Biochemist: The target is a lipocalin family protein from Psychroserpens algicola.

Its sequence is: MKTIKHLGLLVLALLTINCSGDDDNNSDGELTVRELLISGKWYNESVTPGSYTDCEKMSYIQFSNNGTFTIENFEIVAGNCESFGINTASFTLTNNTDITISFEGDTINAEIISITENLLTINTDNDETVVFDKIEG

The starting minibinder is: NEEAKKILKIVEEAFEKVRELFKKEKEKGNSKKGISFWEIMKLGRLRRLISELVEEDPDDEEIILKYYKAFLKILEKILKAQ

Co-folded model of the target and the binder:
């Protein structure tokens, strides 16, 4: 097992110089922040301040390895929960923590507070804390 | 259809004003809660939907009004958060 870590460290040294001593992987197959972030759709779960309706919890964001950010919003329209369709933007991830999303010349910065295979919590630069999960609804 | 065109004009102008407010709030960098980027994206999507409906089916006033009311609901949510 230690041999695989050494090979992984050598590959990372070719790509980045940033060595953080506090982010050691202690087991096989642990995913990086980026791998977790791009791992699928992230559905709305909660927001602070405020709250989501059941319809809004159908909404999701998705990050793709090619730098594409995707969002599909659902809202009640004339008594029915309807999709507004898919919007596409771009994103970057810096220092395994900082997300910048760019849409039509407007930007937002977000900070990843925590991420697992099943939960994503971010703080936005407009003072919202948003929790996403992998479960539609 | 003059009513559909009026609705589109109102939607376009309101959206641009909200975008300008968002930019001004970011430039200030103050600690006061700013306008939500997520709500602006929803508003922008509804603007595009209404624009497409007015261009392709301007006489279907019922569906245009449906999305216009949704646009106004989200706009009100944004303005109340100020």
């Amino acid at each position: 097992m230690k041999t695989i870590k050494h090979l992984g460290l050598l590959v990372l040294a070719l790509l980045t110089i940033n060595c953080s001593g506090d982010d050691d992987n202690n087991s096989d197959g642990e995913l990086t922040v980026r791998e977790l972030l791009i791992s699928g759709k992230w559905y709305n779960e909660s927001v602070t301040p405020g709250s989501y309706t059941d319809c809004e919890k159908m909404s999701y964001i998705q990050f793709s390895n090619n730098g594409t950010f995707t969002i599909e919003n659902f809202e009640i329209v004339a008594g029915n929960c309807e999709s507004f369709g898919i919007n596409t933007a771009s994103f970057t991830l810096t220092n395994n923590t900082d997300i910048t999303i760019s849409f039509e010349g407007d930007t937002i910065n977000a900070e990843i507070i925590s991420i697992t295979e099943n939960l994503l919590t971010i703080n936005t630069d407009n003072d919202e804390t948003v929790v996403f999960d992998k479960i539609e609804g | 259809n003059e009513e559909a065109k009026k609705i589109l004009k109102i939607v376009e102008e309101a959206f641009e004003k909200v975008r300008e407010l968002f930019k001004k709030e970011k430039e200030k960098g103050n600690s006061k809660k700013g306008i939500s980027f997520w709500e602006i994206m929803k508003l922008g999507r509804l603007r595009r939907l209404i624009s497409e409906l007015v261009e392709e089916d301007p006489d279907d006033e019922e569906i245009i009004l449906k999305y216009y009311k949704a646009f106004l609901k989200i706009l009100e949510k944004i303005l109340k958060a100020q």

Structural biologist: Every structure and every effect on binding discussed here comes from computation, not experiment.

Biochemist: Binder Lys26, in helix 1, hydrogen-bonds to the target's Thr107 backbone and forms a salt bridge with its Asp125. How would you characterise the impact of K26R on the bound state?

Structural biologist: The predicted bound state is about as stable as before. Arginine keeps the salt bridge but loses the hydrogen bond, so preserving the charge may be enough. The starting design stays.

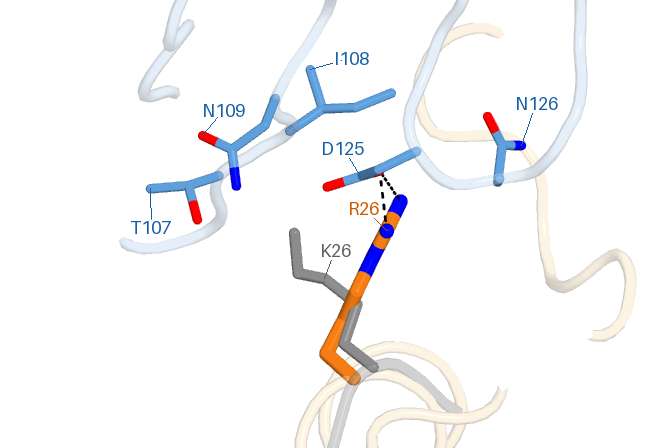
K26R, with the old side chain in gray, the new one in orange, and target residues including Thr107 and Asp125 in blue. Throughout, dashed lines are the polar contacts of just the one model drawn; a bond that most other predictions lack is treated as absent in the text.

Biochemist: Binder Leu46, in helix 2, rests against target Phe84. Is this binder improved by L46M?

Structural biologist: It appears not; predicted binding hardly changes. Methionine lies against the same ring, which probably accepts either hydrophobic side chain. Elsewhere, binder Lys23 gains a salt bridge to target Asp106, without evident benefit. Leucine stays.

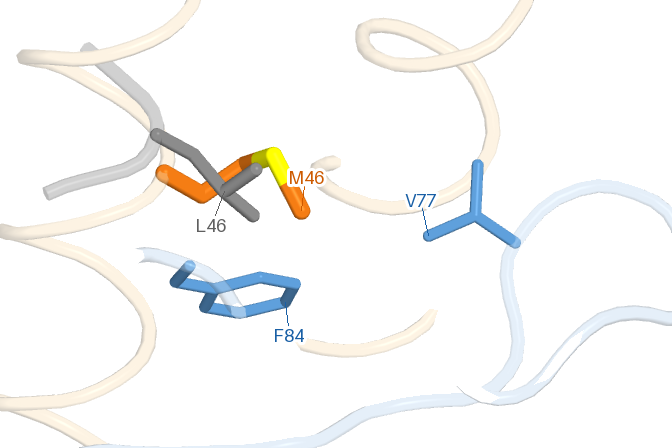
L46M beside target Val77 and Phe84.

Biochemist: In helix 3, binder Ala70 just grazes target Val77. Tell me whether A70G affects how the binder binds the target.

Structural biologist: It seems to: predicted binding weakens sharply, so alanine stays. The variant has no reliably modelled position on the target. Such a slight contact hardly explains that; glycine's flexibility may instead destabilise the helix.

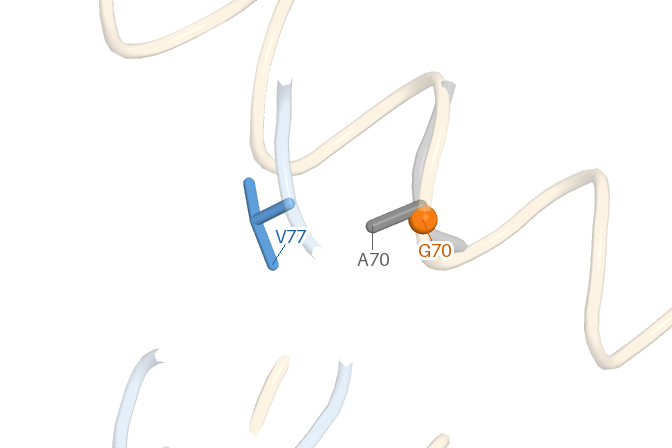
A70G near target Val77, with the variant overlaid on the earlier design's pose.

Biochemist: Gly34, in a binder loop, lightly brushes target Asn126. Is G34T harmful or helpful?

Structural biologist: Helpful, according to the prediction, and this variant becomes the best design so far. Threonine makes no consistent contact with the target, so contacts don't explain the gain. Perhaps its branched side chain restricts the loop to shapes suited to binding.

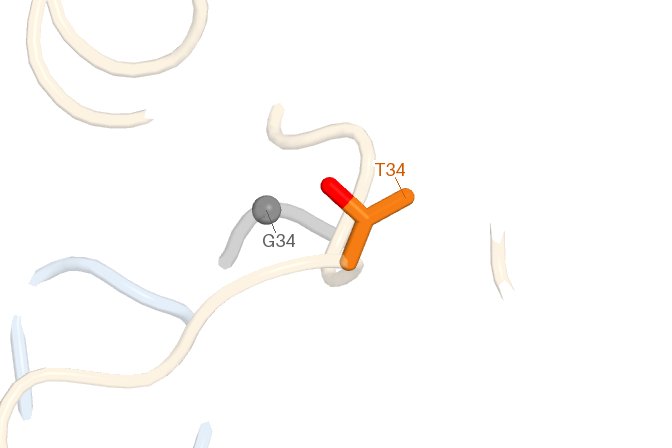
G34T, with the two binders overlaid and no target residue near enough to draw.

Biochemist: Binder Ile74, in helix 3, makes marginal contact with target Phe84. Would the I74D variant outcompete the best design so far for the target?

Structural biologist: No, it is predicted to lose badly, and no dependable bound arrangement emerges. Aspartate probably suits neither the aromatic ring nor the acidic target surface nearby, and it could also disturb the binder's own packing. Isoleucine stays.

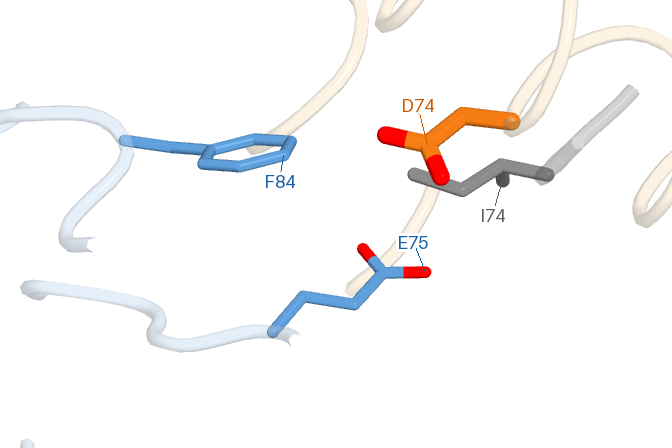
I74D with target Glu75 and Phe84.

Biochemist: Binder Arg45, in helix 2, lies against target Phe84 and Asn87 and hydrogen-bonds to the Phe84 backbone. Does R45N make this a weaker binder?

Structural biologist: No, computed binding is essentially unchanged. Asparagine still touches Phe84 and hydrogen-bonds to the backbone of target Gly85 instead. One backbone bond may substitute for the other, with no need for a positive charge. Arginine is retained.

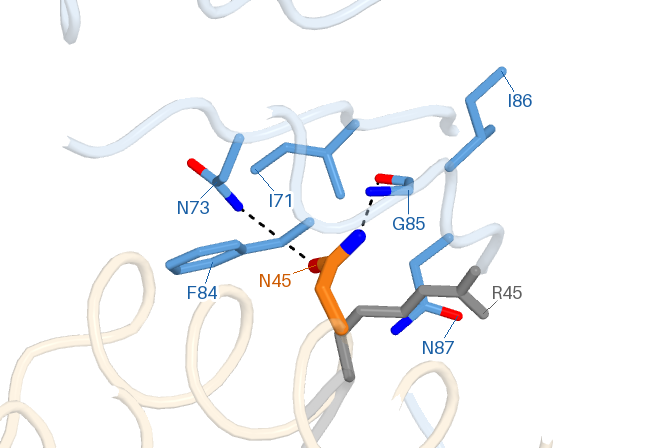
R45N alongside target Phe84, Gly85, Ile86 and Asn87.

Biochemist: Binder Ile40, also in helix 2, only just reaches target Phe103 and Asp106. How would you characterise the impact of I40P on the bound state?

Structural biologist: The modelled bound state is greatly destabilised, and the binder cannot be placed with confidence. Proline lacks the backbone hydrogen that helical bonding requires, so it probably distorts the helix carrying much of the interface. The mutation is dropped.

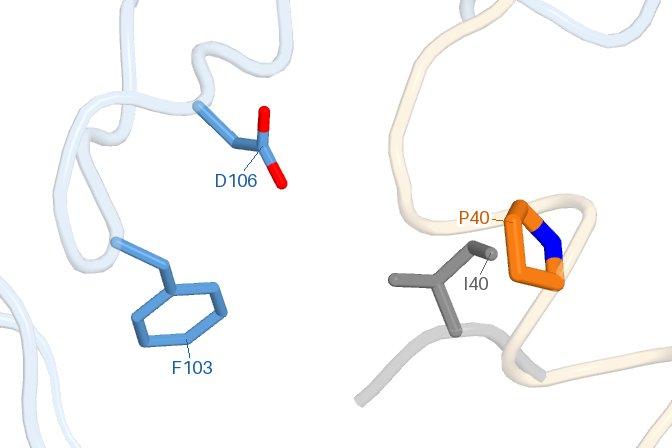
I40P near target Phe103 and Asp106.

Biochemist: In the same helix, binder Phe37 nestles against target Ile101 and Ile108. Is this binder improved by F37L?

Structural biologist: It appears not; predicted binding worsens greatly. Leucine reaches Ile108 but no longer Ile101. Being hydrophobic seems insufficient here: the broad ring is probably needed to span both strand residues. Phenylalanine stays.

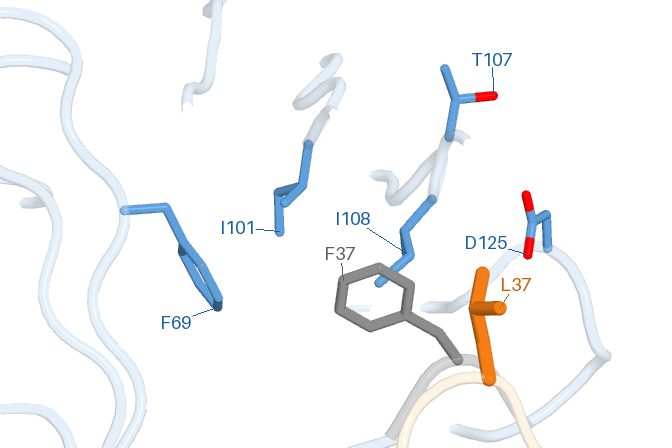
F37L among target Phe69, Ile101 and Ile108.

Biochemist: Binder Lys23, in helix 1, forms a salt bridge with target Asp106 in the best design so far. Tell me whether K23E affects binding.

Structural biologist: It seems to: computed binding is far weaker, with no trustworthy pose to inspect. Reversing the charge likely turns attraction to Asp106 into repulsion. Lysine is kept.

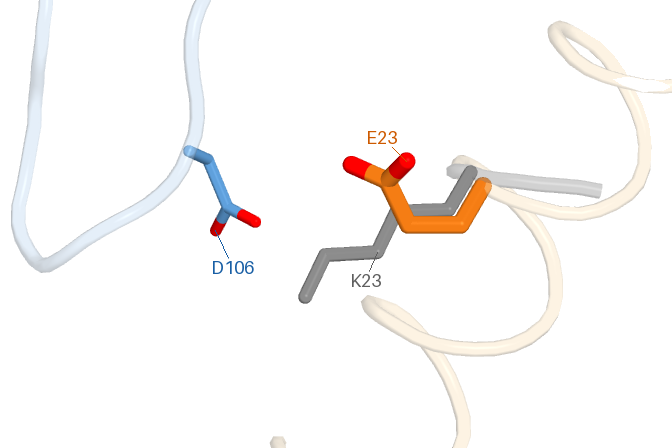
K23E near target Asp106, with the variant overlaid on the earlier design's pose.

Biochemist: Ile35, in the binder's loop, hydrogen-bonds through its backbone to target Asn126. Is I35L harmful or helpful?

Structural biologist: Very harmful, the prediction suggests, and the variant's placement is uncertain. The contact doesn't explain this, since leucine has the same backbone groups. Isoleucine branches closer to the backbone, which may help shape the loop or pack it against the rest of the binder. It stays.

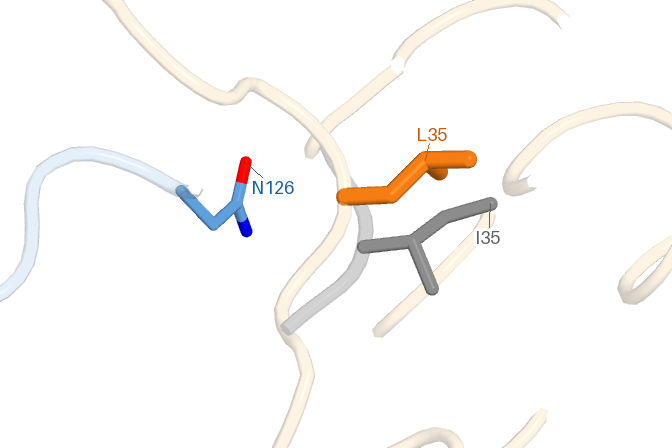
I35L near target Asn126, with the variant superimposed on the earlier design's pose.

Biochemist: Binder Lys42, in helix 2, leans on target Asn73 and pairs with target Glu75. Would the K42E variant outcompete the best design so far?

Structural biologist: No, it is expected to lose by a wide margin, and no convincing complex emerges. Glutamate would replace a salt bridge with two neighbouring negative charges, probably pushing the helix away. Lysine remains.

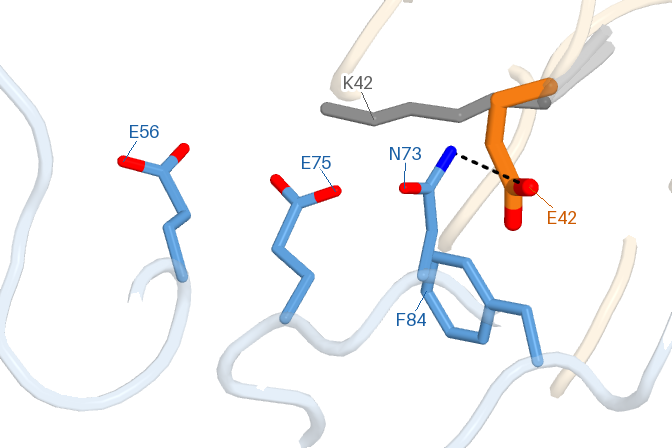
K42E with target Glu56, Asn73, Glu75 and Phe84.

Biochemist: Binder Phe22, in helix 1, skims target Thr107. Does F22R make this a weaker binder?

Structural biologist: No, a much stronger one in the prediction. Arginine forms a salt bridge with target Asp106 and hydrogen-bonds to the Thr107 backbone. A long, positive hydrogen-bond donor probably suits this acidic patch better than a nonpolar ring. Binder Thr34 also gains a backbone hydrogen bond to target Asn126, and binder Trp38 reaches target Ile108. F22R joins G34T in the best design so far.

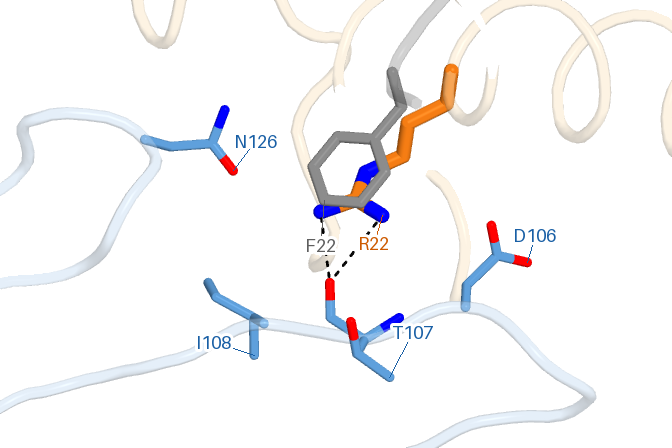
F22R beside target Asp106, Thr107, Ile108 and Asn126.

Biochemist: Binder Trp38, in helix 2, sits against target Phe69, Ile101 and Ile108 and hydrogen-bonds to target Glu128. How would you characterise the impact of W38L on the bound state?

Structural biologist: The predicted bound state is destabilised. Leucine contacts only target Ile71. It likely covers too little of this hydrophobic surface, and its side chain cannot donate tryptophan's hydrogen bond. Tryptophan stays.

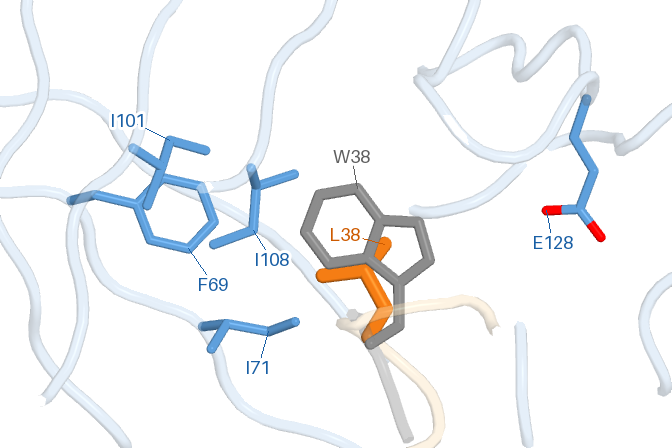
W38L among target Phe69, Ile71, Ile101, Ile108 and Glu128.

Biochemist: Binder Arg22 now engages target Asp106 and the Thr107 backbone. Is this binder improved by R22E?

Structural biologist: It appears not; modelled binding becomes far worse. Glutamate loses both interactions and puts a negative charge near Asp106. Taken together, phenylalanine, arginine and glutamate suggest that this position rewards a positive charge. Arginine is kept.

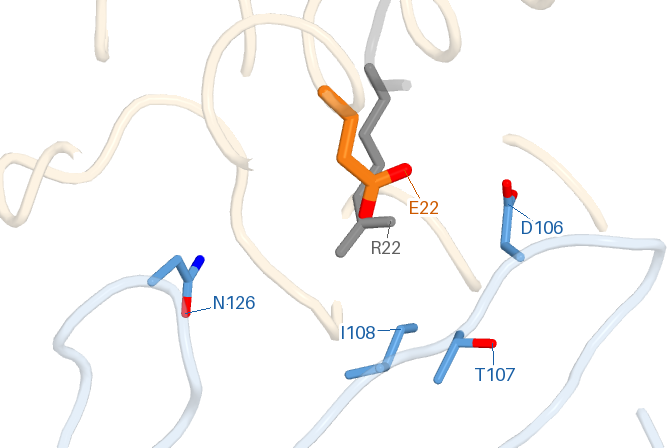
R22E next to target Asp106 and Thr107.

Biochemist: Binder Tyr67, in helix 3, has no persistent target contact in the best design so far. Tell me whether Y67W affects binding.

Structural biologist: It seems to: predicted binding improves. Tryptophan settles against target Val77 and Phe84, its larger ring system plausibly reaching hydrophobic surface that tyrosine missed. Contacts shift elsewhere too, with binder Lys26 gaining a salt bridge to target Asp106 as binder Arg19 loses one. Y67W is carried forward with G34T and F22R.

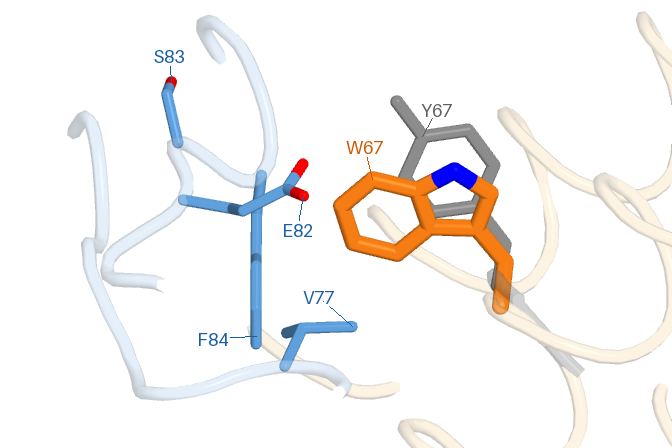
Y67W with target Val77, Glu82, Ser83 and Phe84.

Biochemist: Binder Arg48, in helix 2, hydrogen-bonds to target Asn87. Is R48L harmful or helpful?

Structural biologist: Neither, going by the prediction. Leucine makes no lasting target contact, while binder Met41 picks up packing against Asn87. The lost hydrogen bond may be worth little, or that packing may compensate. Arginine remains.

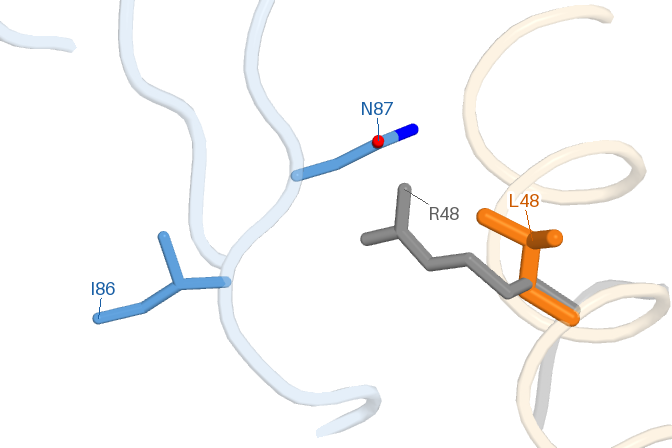
R48L near target Ile86 and Asn87.

Biochemist: Binder Met41, in helix 2, fits against target Phe69, Ile71 and Phe103, and its backbone hydrogen-bonds to target Asn87. Would the M41F variant outcompete the best design so far?

Structural biologist: No, it is predicted to lose. Phenylalanine keeps those hydrophobic partners and adds target Ile108, but the backbone bond disappears, as do binder Arg22's links to target Asp106 and Asn126. Despite some new contacts, the rigid ring may seat the binder less well than flexible methionine, which stays.

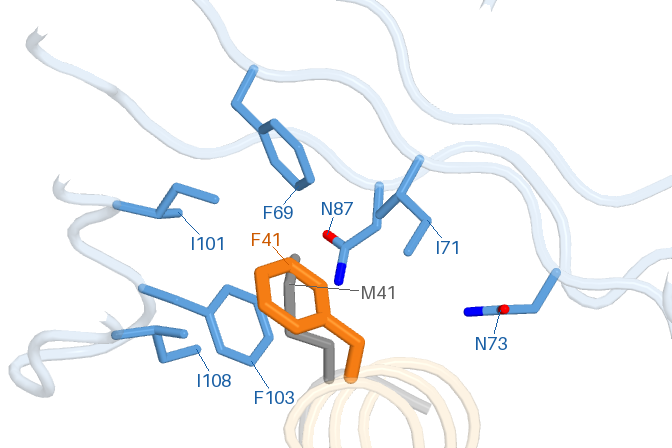
M41F among target Phe69, Ile71, Asn87, Phe103 and Ile108.

Biochemist: Binder Arg45 now runs along target Phe84, Gly85 and Asn87, still hydrogen-bonding to the Phe84 backbone. Does R45K make this a weaker binder?

Structural biologist: No, expected binding is about the same. Lysine follows the same stretch and hydrogen-bonds to the backbone of target Ile86 instead. As with asparagine, touching Phe84 while bonding to nearby backbone seems sufficient. The mutation is not adopted.

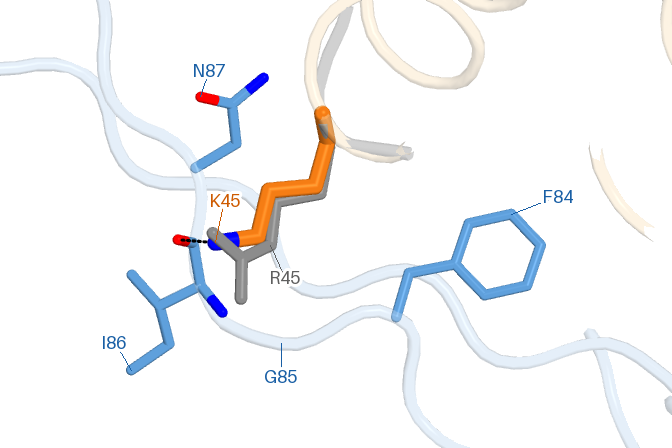
R45K alongside target Phe84, Gly85, Ile86 and Asn87.

Biochemist: Which design comes out best overall?

Structural biologist: The one combining F22R, G34T and Y67W. It is predicted to bind far better than the starting design, and its interface is modelled with confidence.

Its sequence is: NEEAKKILKIVEEAFEKVRELRKKEKEKGNSKKTISFWEIMKLGRLRRLISELVEEDPDDEEIILKWYKAFLKILEKILKAQ

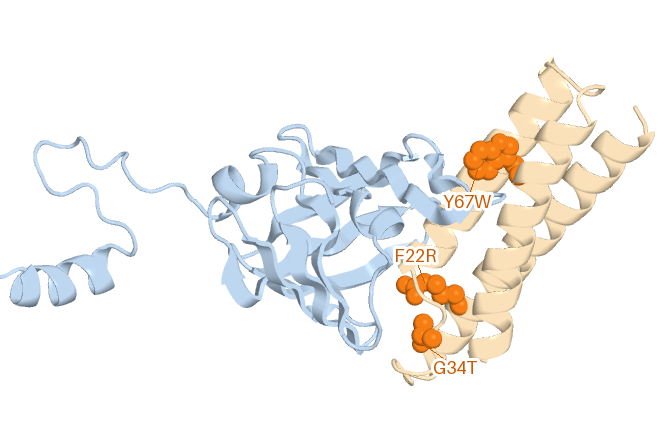
The whole final complex, with the target in pale blue, the binder in pale orange, and the side chains from F22R, G34T and Y67W as orange spheres.

Biochemist: What does this target want from a binder?

Structural biologist: The predictions favour a hydrophobic centre flanked by positive charges. On binder helix 2, the large aromatics Phe37 and Trp38 and the flexible Met41 cover the target's Phe69, Ile71, Ile101, Phe103 and Ile108. On helix 3, tryptophan at 67 extends the packing to target Val77 and Phe84, alongside the binder's nonpolar Ala70 and Ile74.

Around that centre, they favour positive side chains at binder positions 22 and 23, near target Asp106, and at 42, opposite target Glu75. In the binder loop they prefer threonine at 34 and isoleucine at 35, perhaps for their effect on its shape. Binder positions 26, 45, 46 and 48 tolerate the replacements tried.

They argue against acidic residues at binder positions 22, 23, 42 and 74, against shrinking 37 or 38 to leucine, against phenylalanine at 41, and against helix-weakening residues such as proline at 40 or glycine at 70.